The binder in this tutorial covers a stretch of beta strands and adjoining loops on a BACON domain-containing protein from Parabacteroides, a surface where hydrophobic side chains lie among threonines and arginines. The binder is a 66-residue miniprotein. Nothing here is measured: every structure and every outcome is a prediction.

Target: MATVTIPWGQGGGDITVALPETGDGVATLSTGTVNEGVDRSRTVTFRTVRGGNVEVIRTVRQEGRREYLRNASGDLLRDSNNVELKALK

Starting binder: MPEENEIQLSPDIKSVTIELPLKKKIYEMILTTEDINGKKRRFLIGEIDLNSKKPKYLLDIPIELN

Computed backbone of the complex, before any changes:
């Protein structure tokens, strides 16, 4: 079975598009990882090559167990390496 | 006609599978990402051929669209 993988980028894991065996089969989109990080989202759009018509759009949004820390003004807090600080919700 | 769905998952979900109602033979796949500020970016990542059961191509470096 042929697949196409689309990384979440952060927190590991992939979104997988699986191609059907035949033309009467159904392609699927799967995700399979717990999100220990912040909220994450990916949208996959399938557009016909000829004519460019959009036919299918799927958004997967997964709440994370963490959130970015911000000050009262809404600015992101960062460590000494300029990396965003996160804490359990 | 075309379908647009959003799937919302809790943090503990390890697996979900959803159908893609792709009725034609060849599709471009476009990935949209969202950054920390909510800004979206769109990338062409490749093409699939449903009859060959494989990608026609996947780009090593996705092409940002605008």
């Amino acid at each position: 079975m042929a697949t196409v993988t689309i990384p979440w980028g952060q927190g590991g894991g992939d979104i997988t598009v699986a191609l059907p065996e035949t033309g009467d089969g159904v392609a699927t989109l799967s995700t399979g990882t717990v999100n220990e990080g912040v909220d994450r989202s990916r949208t996959v759009t399938f557009r016909t090559v000829r004519g460019g018509n959009v036919e299918v759009i799927r958004t997967v949004r997964q709440e994370g167990r963490r959130e970015y820390l911000r000050n009262a003004s809404g600015d992101l807090l960062r460590d000494s390496n300029n990396v965003e600080l996160k804490a359990l919700k | 006609m075309p379908e647009e769905n959003e799937i919302q998952l809790s943090p503990d979900i390890k697996s979900v599978t959803i159908e893609l109602p792709l009725k034609k033979k060849i599709y471009e796949m476009i990935l949209t990402t969202e950054d920390i500020n909510g800004k979206k970016r769109r990338f062409l990542i490749g093409e699939i051929d449903l009859n060959s059961k494989k990608p026609k191509y996947l780009l090593d470096i996705p092409i940002e669209l605008n």

Each mutant carries substitutions in the binder and is compared with the parent, the best design up to that point.

Q: Is Leu9 to Trp predicted to make the binder stick better to the target?

A: No, predicted binding is far worse. Leu9, in the binder's first strand, rests against target Val60 and Gln62 while its backbone pairs with Arg61 and Glu63. Tryptophan keeps all this and also reaches target Trp8 and Thr31. The contacts alone do not explain the loss, though the ring may be too bulky for the space.

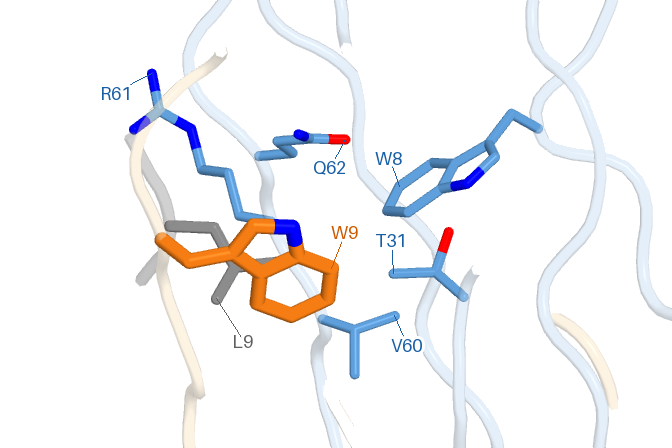
Leu9 to Trp near target Trp8, Thr31, Val60 and Gln62, with the old side chain gray, the new one orange and target residues blue. Dashes in these pictures mark polar contacts in a single prediction; only those that persist from model to model count as bonds in the text.

Q: True or false: Tyr27 to Ile with Glu28 to Phe changes predicted binding very little.

A: False; it deteriorates sharply. In the parent's third strand, Tyr27 lies across target Phe46, Arg47 and Thr48 and hydrogen-bonds to Glu55, while Glu28 forms a salt bridge with Arg47. The mutant cannot be placed on the target with confidence, and either substitution could be responsible.

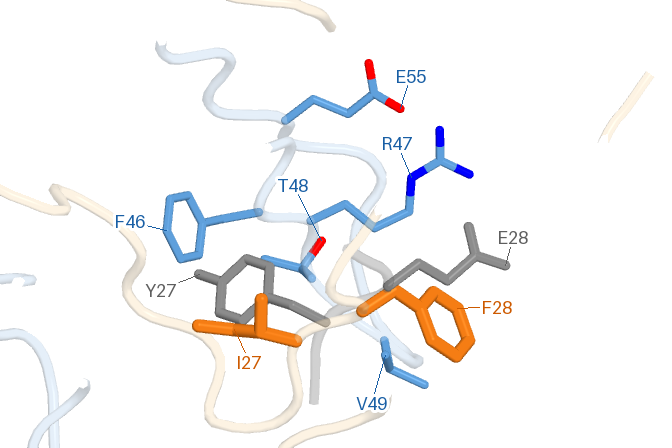
Tyr27 to Ile and Glu28 to Phe, with target Phe46, Arg47, Thr48 and Glu55.

Q: Is the target expected to be bound less tightly after Ile18 to Met and Glu19 to Gln?

A: Yes, less tightly in the model. Both sit in the second strand. Methionine keeps isoleucine's contact with target Leu29, adding contact with Arg58 and a backbone bond to Ala27. Glutamine preserves the backbone's hydrogen bond to Arg58. Losing a negative charge near that arginine might matter, but the contacts offer no clear cause.

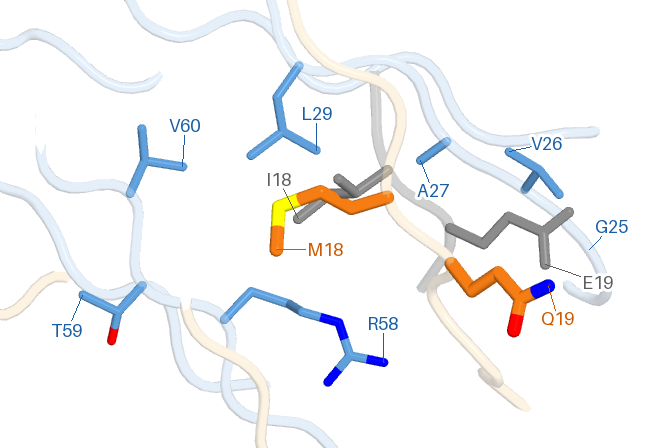
Ile18 to Met and Glu19 to Gln, with target Ala27, Leu29 and Arg58.

Q: Going by the prediction, can I order Leu20 to Asp without worrying about losing binding?

A: No, binding likely drops a long way. Leu20, in the second strand, sits against target Ala27 and Phe46. Aspartate leaves both and meets only Gly25, and binder Leu22 also loses Phe46. A carboxylate is costly to remove from water, which probably makes it a poor partner for this hydrophobic patch.

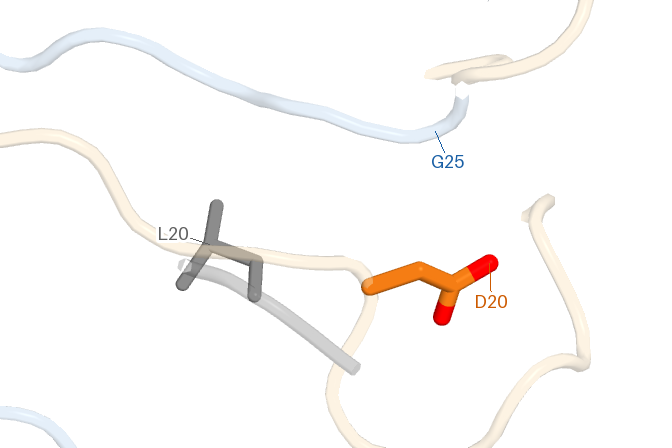
Leu20 to Asp by target Gly25, with the old binder laid onto the new pose.

Q: Should Glu28 to Leu be considered a predicted gain-of-binding variant?

A: No, it is predicted to lose heavily. Glu28 holds target Arg47 through both backbone and side chain, whereas leucine pairs with Val49 and Arg50. The binder shifts, and its Glu3 loses backbone pairing with target Glu55 and Ile57. A hydrophobic residue here seems to favor a different alignment of the strands.

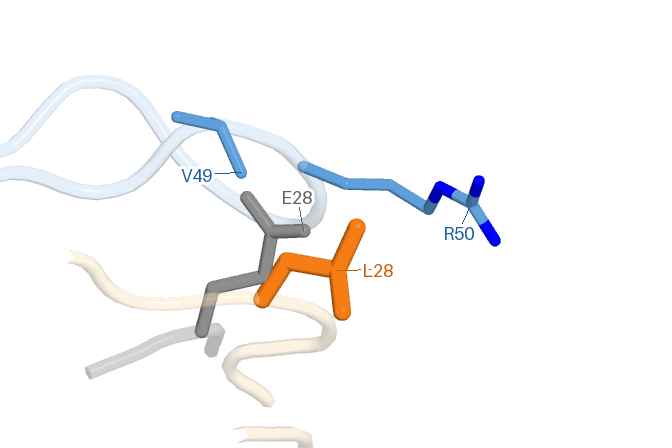
Glu28 to Leu by target Val49 and Arg50, with the old binder laid onto the new pose.

Q: Does the Pro2 to Ile mutant represent an improvement in predicted binding?

A: Yes, an improvement, and it becomes the parent. Near the start of the first strand, proline touches target Glu55; isoleucine reaches Ile57 as well. Binder Met1 also gains backbone bonds to target Asn53 and Glu55. Proline lacks an amide hydrogen and fits strands poorly, so a strand-favoring residue plausibly lets the pairing extend to the chain's end.

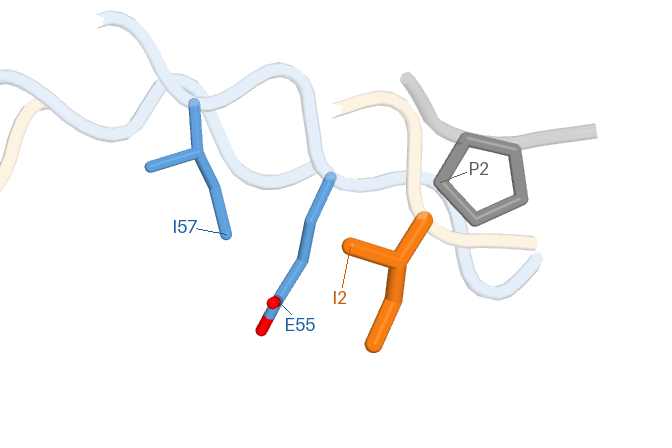
Pro2 to Ile by target Glu55 and Ile57, with the old binder laid onto the new pose.

Q: With Ile2 in place, is Glu28 to Leu predicted to make the binder stick better?

A: No, it makes predicted binding much worse. Leucine again trades target Arg47 for Val49 and Arg50, and the binder moves, this time losing the bond from its Glu19 backbone to target Arg58. The same displacement in two parents suggests that leucine itself is the trouble.

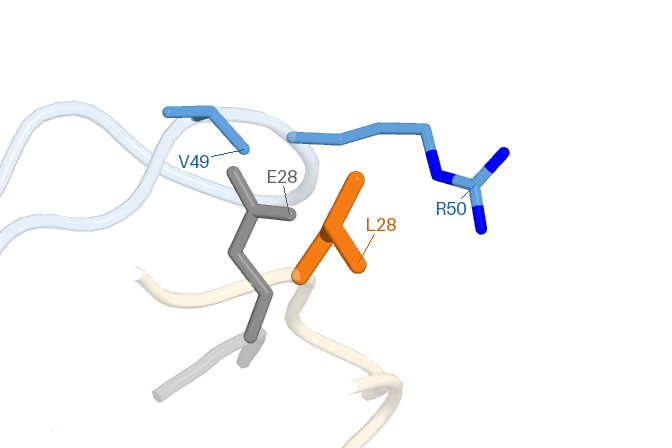
Glu28 to Leu in the Ile2 parent, by target Val49 and Arg50, with the old binder laid onto the new pose.

Q: True or false: Glu47 to Arg has very little effect on computed binding.

A: False; computed binding falls steeply. Binder Glu47, in the fourth strand, only grazes target Val49, and arginine finds no stable partner on the target. Local contacts therefore explain little. One possibility is that the added positive charge is unwelcome near an arginine-rich surface.

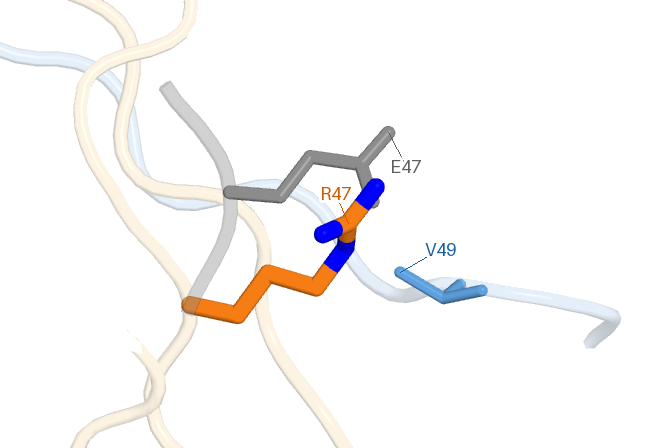
Glu47 to Arg, with target Val49.

Q: Is the target expected to be bound less tightly after Leu20 to Ile and Glu28 to Ser?

A: No, more tightly in the model, and both substitutions pass into the new parent. Ile20 keeps target Ala27 and Phe46, adds Val56 and Arg58, and moves its backbone bond from Gly25 to Ala27. Binder Val16 and Thr17 gain hydrogen bonds to target Thr31 and Ser30, respectively. Ser28 gives up the salt bridge but keeps the backbone pairing with target Arg47, so that bridge appears dispensable here. Isoleucine may seat the second strand better, though neither substitution is tested alone.

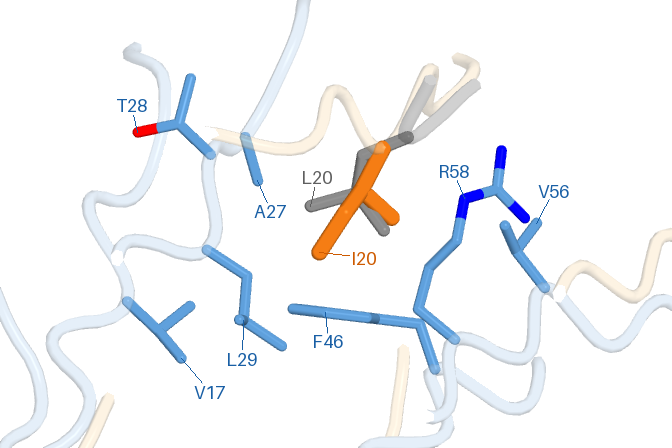
Leu20 to Ile, with target Ala27, Phe46, Val56 and Arg58.

Q: Can I order Ser15 to Lys and expect to keep binding?

A: No, a large drop is predicted. Ser15, in the loop before the second strand, hydrogen-bonds to the backbone of target Thr31. Lysine merely brushes Thr31 and Gly32, the binder shifts, and its Met1 loses backbone pairing with the target. The short hydroxyl side chain probably pins the loop in a way that a long, flexible one cannot.

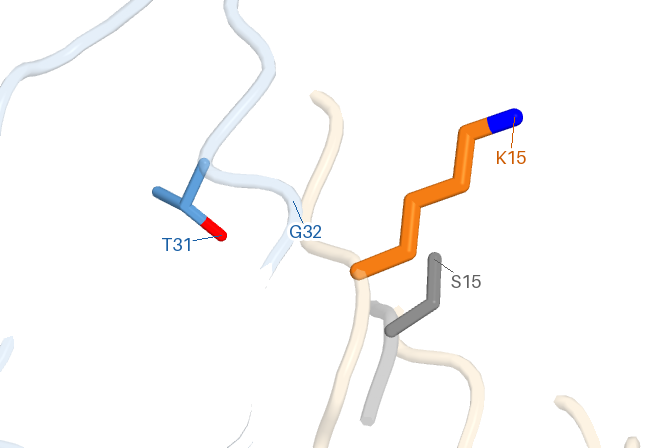
Ser15 to Lys, with target Thr31 and Gly32.

Q: Should Pro11 to Lys with Val16 to Thr count as a predicted gain in binding?

A: No, the pair is predicted to be neutral, and the parent stays. In that same loop, lysine reproduces proline's backbone bond to target Asn35 and its contacts with Glu63, Gly64 and Arg65. Thr16 loses valine's packing against target Thr31 but stays paired with its backbone. Preserved backbone bonds may be what matters at both positions.

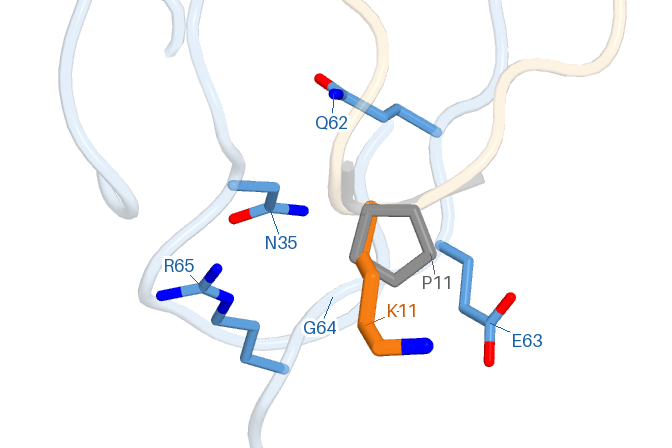
Pro11 to Lys, with target Asn35, Glu63, Gly64 and Arg65.

Q: Do Lys25 to Arg and Ile26 to Val together improve modelled binding?

A: No; it is neither better nor worse, and neither is kept. Where a loop enters the third strand, arginine leans on target Thr48 as lysine does. Valine retains isoleucine's packing and backbone pairing with target Val49. Both substitutions conserve the chemistry, which fits the outcome.

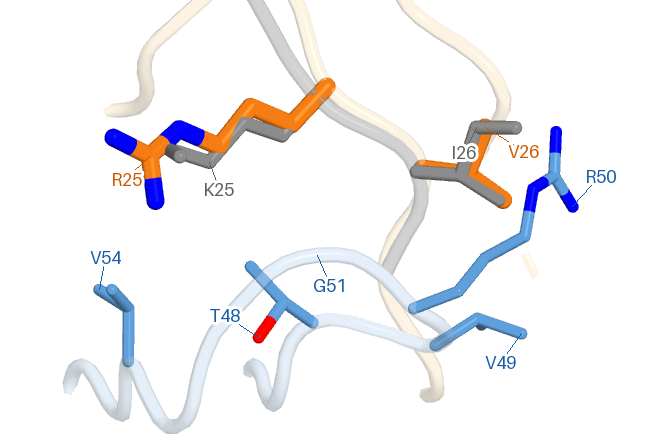
Lys25 to Arg and Ile26 to Val, with target Thr48 and Val49.

Q: Are Thr17 to Tyr and Ile20 to Phe predicted to make the binder stick better?

A: No, predicted binding is much worse. Tyrosine still touches target Thr28 but loses threonine's hydrogen bond to Ser30. Phenylalanine keeps target Ala27 and Phe46 but loses Val56, Arg58 and the backbone bond to Ala27. The rings may keep the second strand from lying close, although their separate effects are unknown.

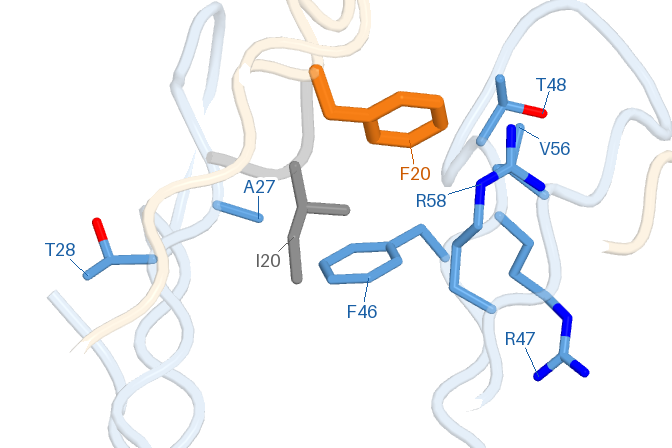
Ile20 to Phe, with target Ala27, Phe46, Val56 and Arg58.

Q: True or false: Ser10 to Gln changes predicted binding very little.

A: True, and the parent is retained. This loop residue bonds to target Gln62 through its backbone, which glutamine does equally well. The salt bridge from binder Asp12 to target Arg65 disappears without evident cost.

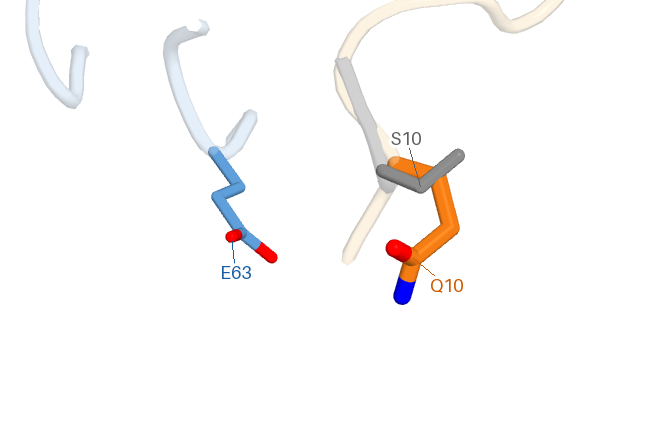
Ser10 to Gln, with target Glu63.

Q: Is the target expected to be bound less tightly after Met1 to Ile?

A: No, about equally tightly in the model, so Met1 stays. Either residue opens the first strand with backbone bonds to target Asn53 and Glu55, an interaction that presumably asks little of the side chain.

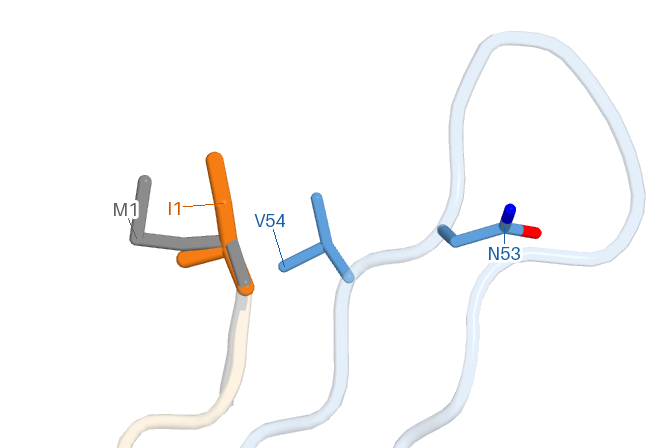
Met1 to Ile, with target Asn53 and Val54.

Q: Going by the prediction, can I order Ile18 to Met on its own without losing binding?

A: Yes, binding should hold steady, though the substitution is not carried forward. Methionine stops packing against target Leu29 but keeps the backbone bond to it and the contact with Arg58. This casts suspicion on Gln19 in the earlier double mutant, but the parents differ, so the inference is tentative.

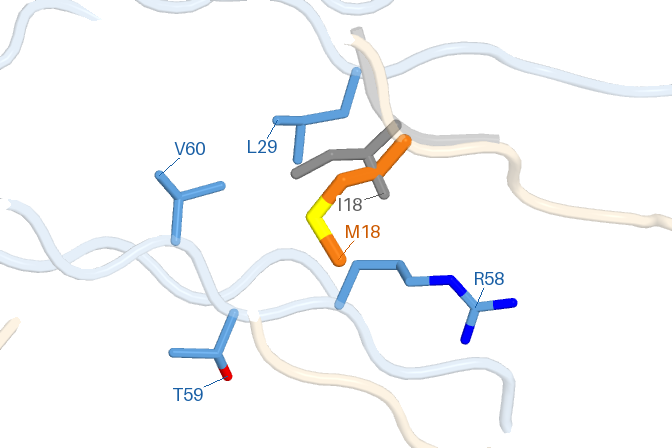
Ile18 to Met, with target Leu29 and Arg58.

Q: Should Leu22 to Lys be considered a predicted gain-of-binding variant?

A: No, it is predicted to lose a great deal. Leu22, in the second strand, nestles against target Pro20, Phe46 and Val56 and pairs with the backbone of Gly25. Lysine abandons these interactions and simply rests on Asp24 and Gly25. As with aspartate at binder position 20, a charge seems unable to settle in the hydrophobic patch.

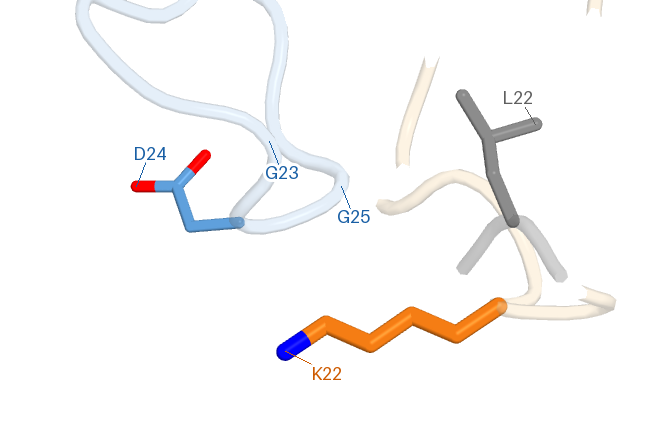
Leu22 to Lys by target Gly23, Asp24 and Gly25, with the old binder laid onto the new pose.

Q: Does the Glu3 to Gln mutant represent an improvement in computed binding?

A: No; it is about level with the parent, which stands. Glutamine keeps the first strand's backbone pairing with target Glu55 and Ile57, while a hydrogen bond from its backbone replaces the salt bridge to Arg58. The charge apparently contributes little, as is common for surface salt bridges.

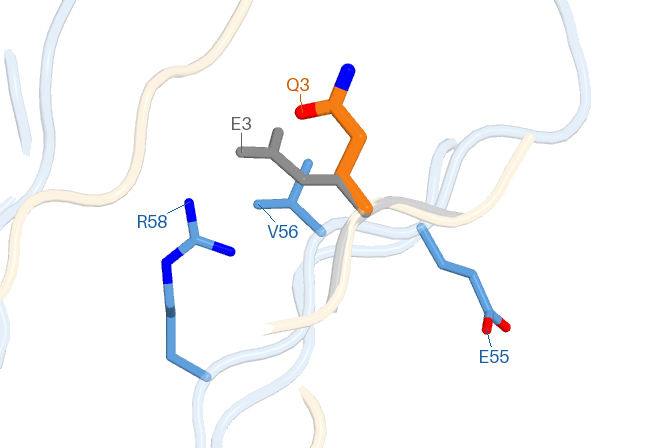
Glu3 to Gln, with target Glu55, Val56 and Arg58.

Q: Is Tyr27 to Leu predicted to make the binder stick better?

A: No, it makes predicted binding far worse. Leucine touches the same target residues, Phe46, Arg47 and Thr48, yet binder Val16 and Thr17 lose their bonds to target Thr31 and Ser30. A broad aromatic ring may fill this site and steady the binder better than an aliphatic group, a reading that also fits the earlier mutant containing Ile27.

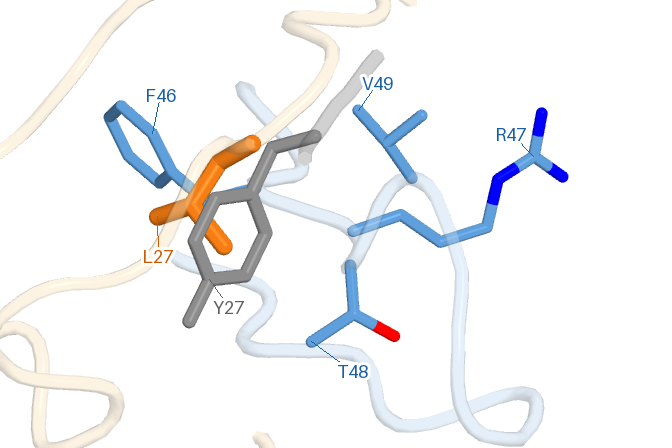
Tyr27 to Leu, with target Phe46, Arg47, Thr48 and Val49.

The best design overall carries Pro2 to Ile, Leu20 to Ile and Glu28 to Ser. It is predicted to bind far better than the starting binder, with a confidently modelled interface.

Final binder: MIEENEIQLSPDIKSVTIEIPLKKKIYSMILTTEDINGKKRRFLIGEIDLNSKKPKYLLDIPIELN

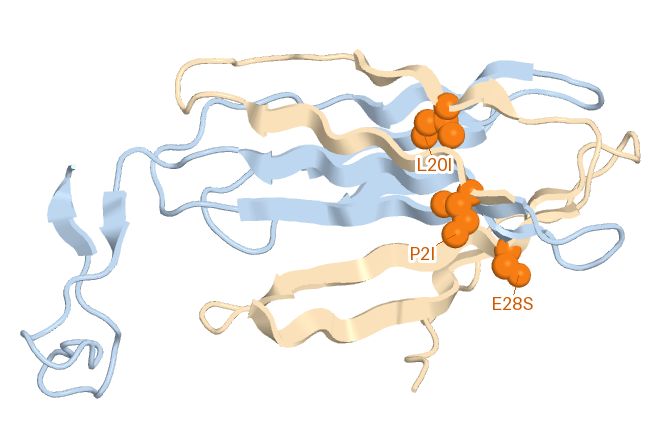
The whole final complex, with the target pale blue, the binder pale orange and side chains that differ from the start as orange spheres.

For this target, the predictions favor a binder that pairs backbone to backbone along three stretches: its first strand with target Asn53 to Glu63, its second strand and preceding loop with Gly25 to Thr33, and its third strand with Thr43 to Val49. They prefer isoleucine to proline at binder position 2 and leucine to tryptophan at 9. Around target Phe46, they favor isoleucine at binder position 20, leucine at 22 and tyrosine at 27. Small polar residues appear to suit 15 and 17, and position 28 accepts serine or glutamate. Binder positions 1, 3, 10, 11, 16, 18, 25 and 26 tolerate the substitutions tried, apparently because their backbone bonds or simple surface contacts survive.

The predictions argue against charges at binder positions 20 and 22, lysine at 15, leucine at 27 or 28, and arginine at 47. Less certainly, they also disfavor aromatic rings at 17 and 20 and the loss of glutamate at 19.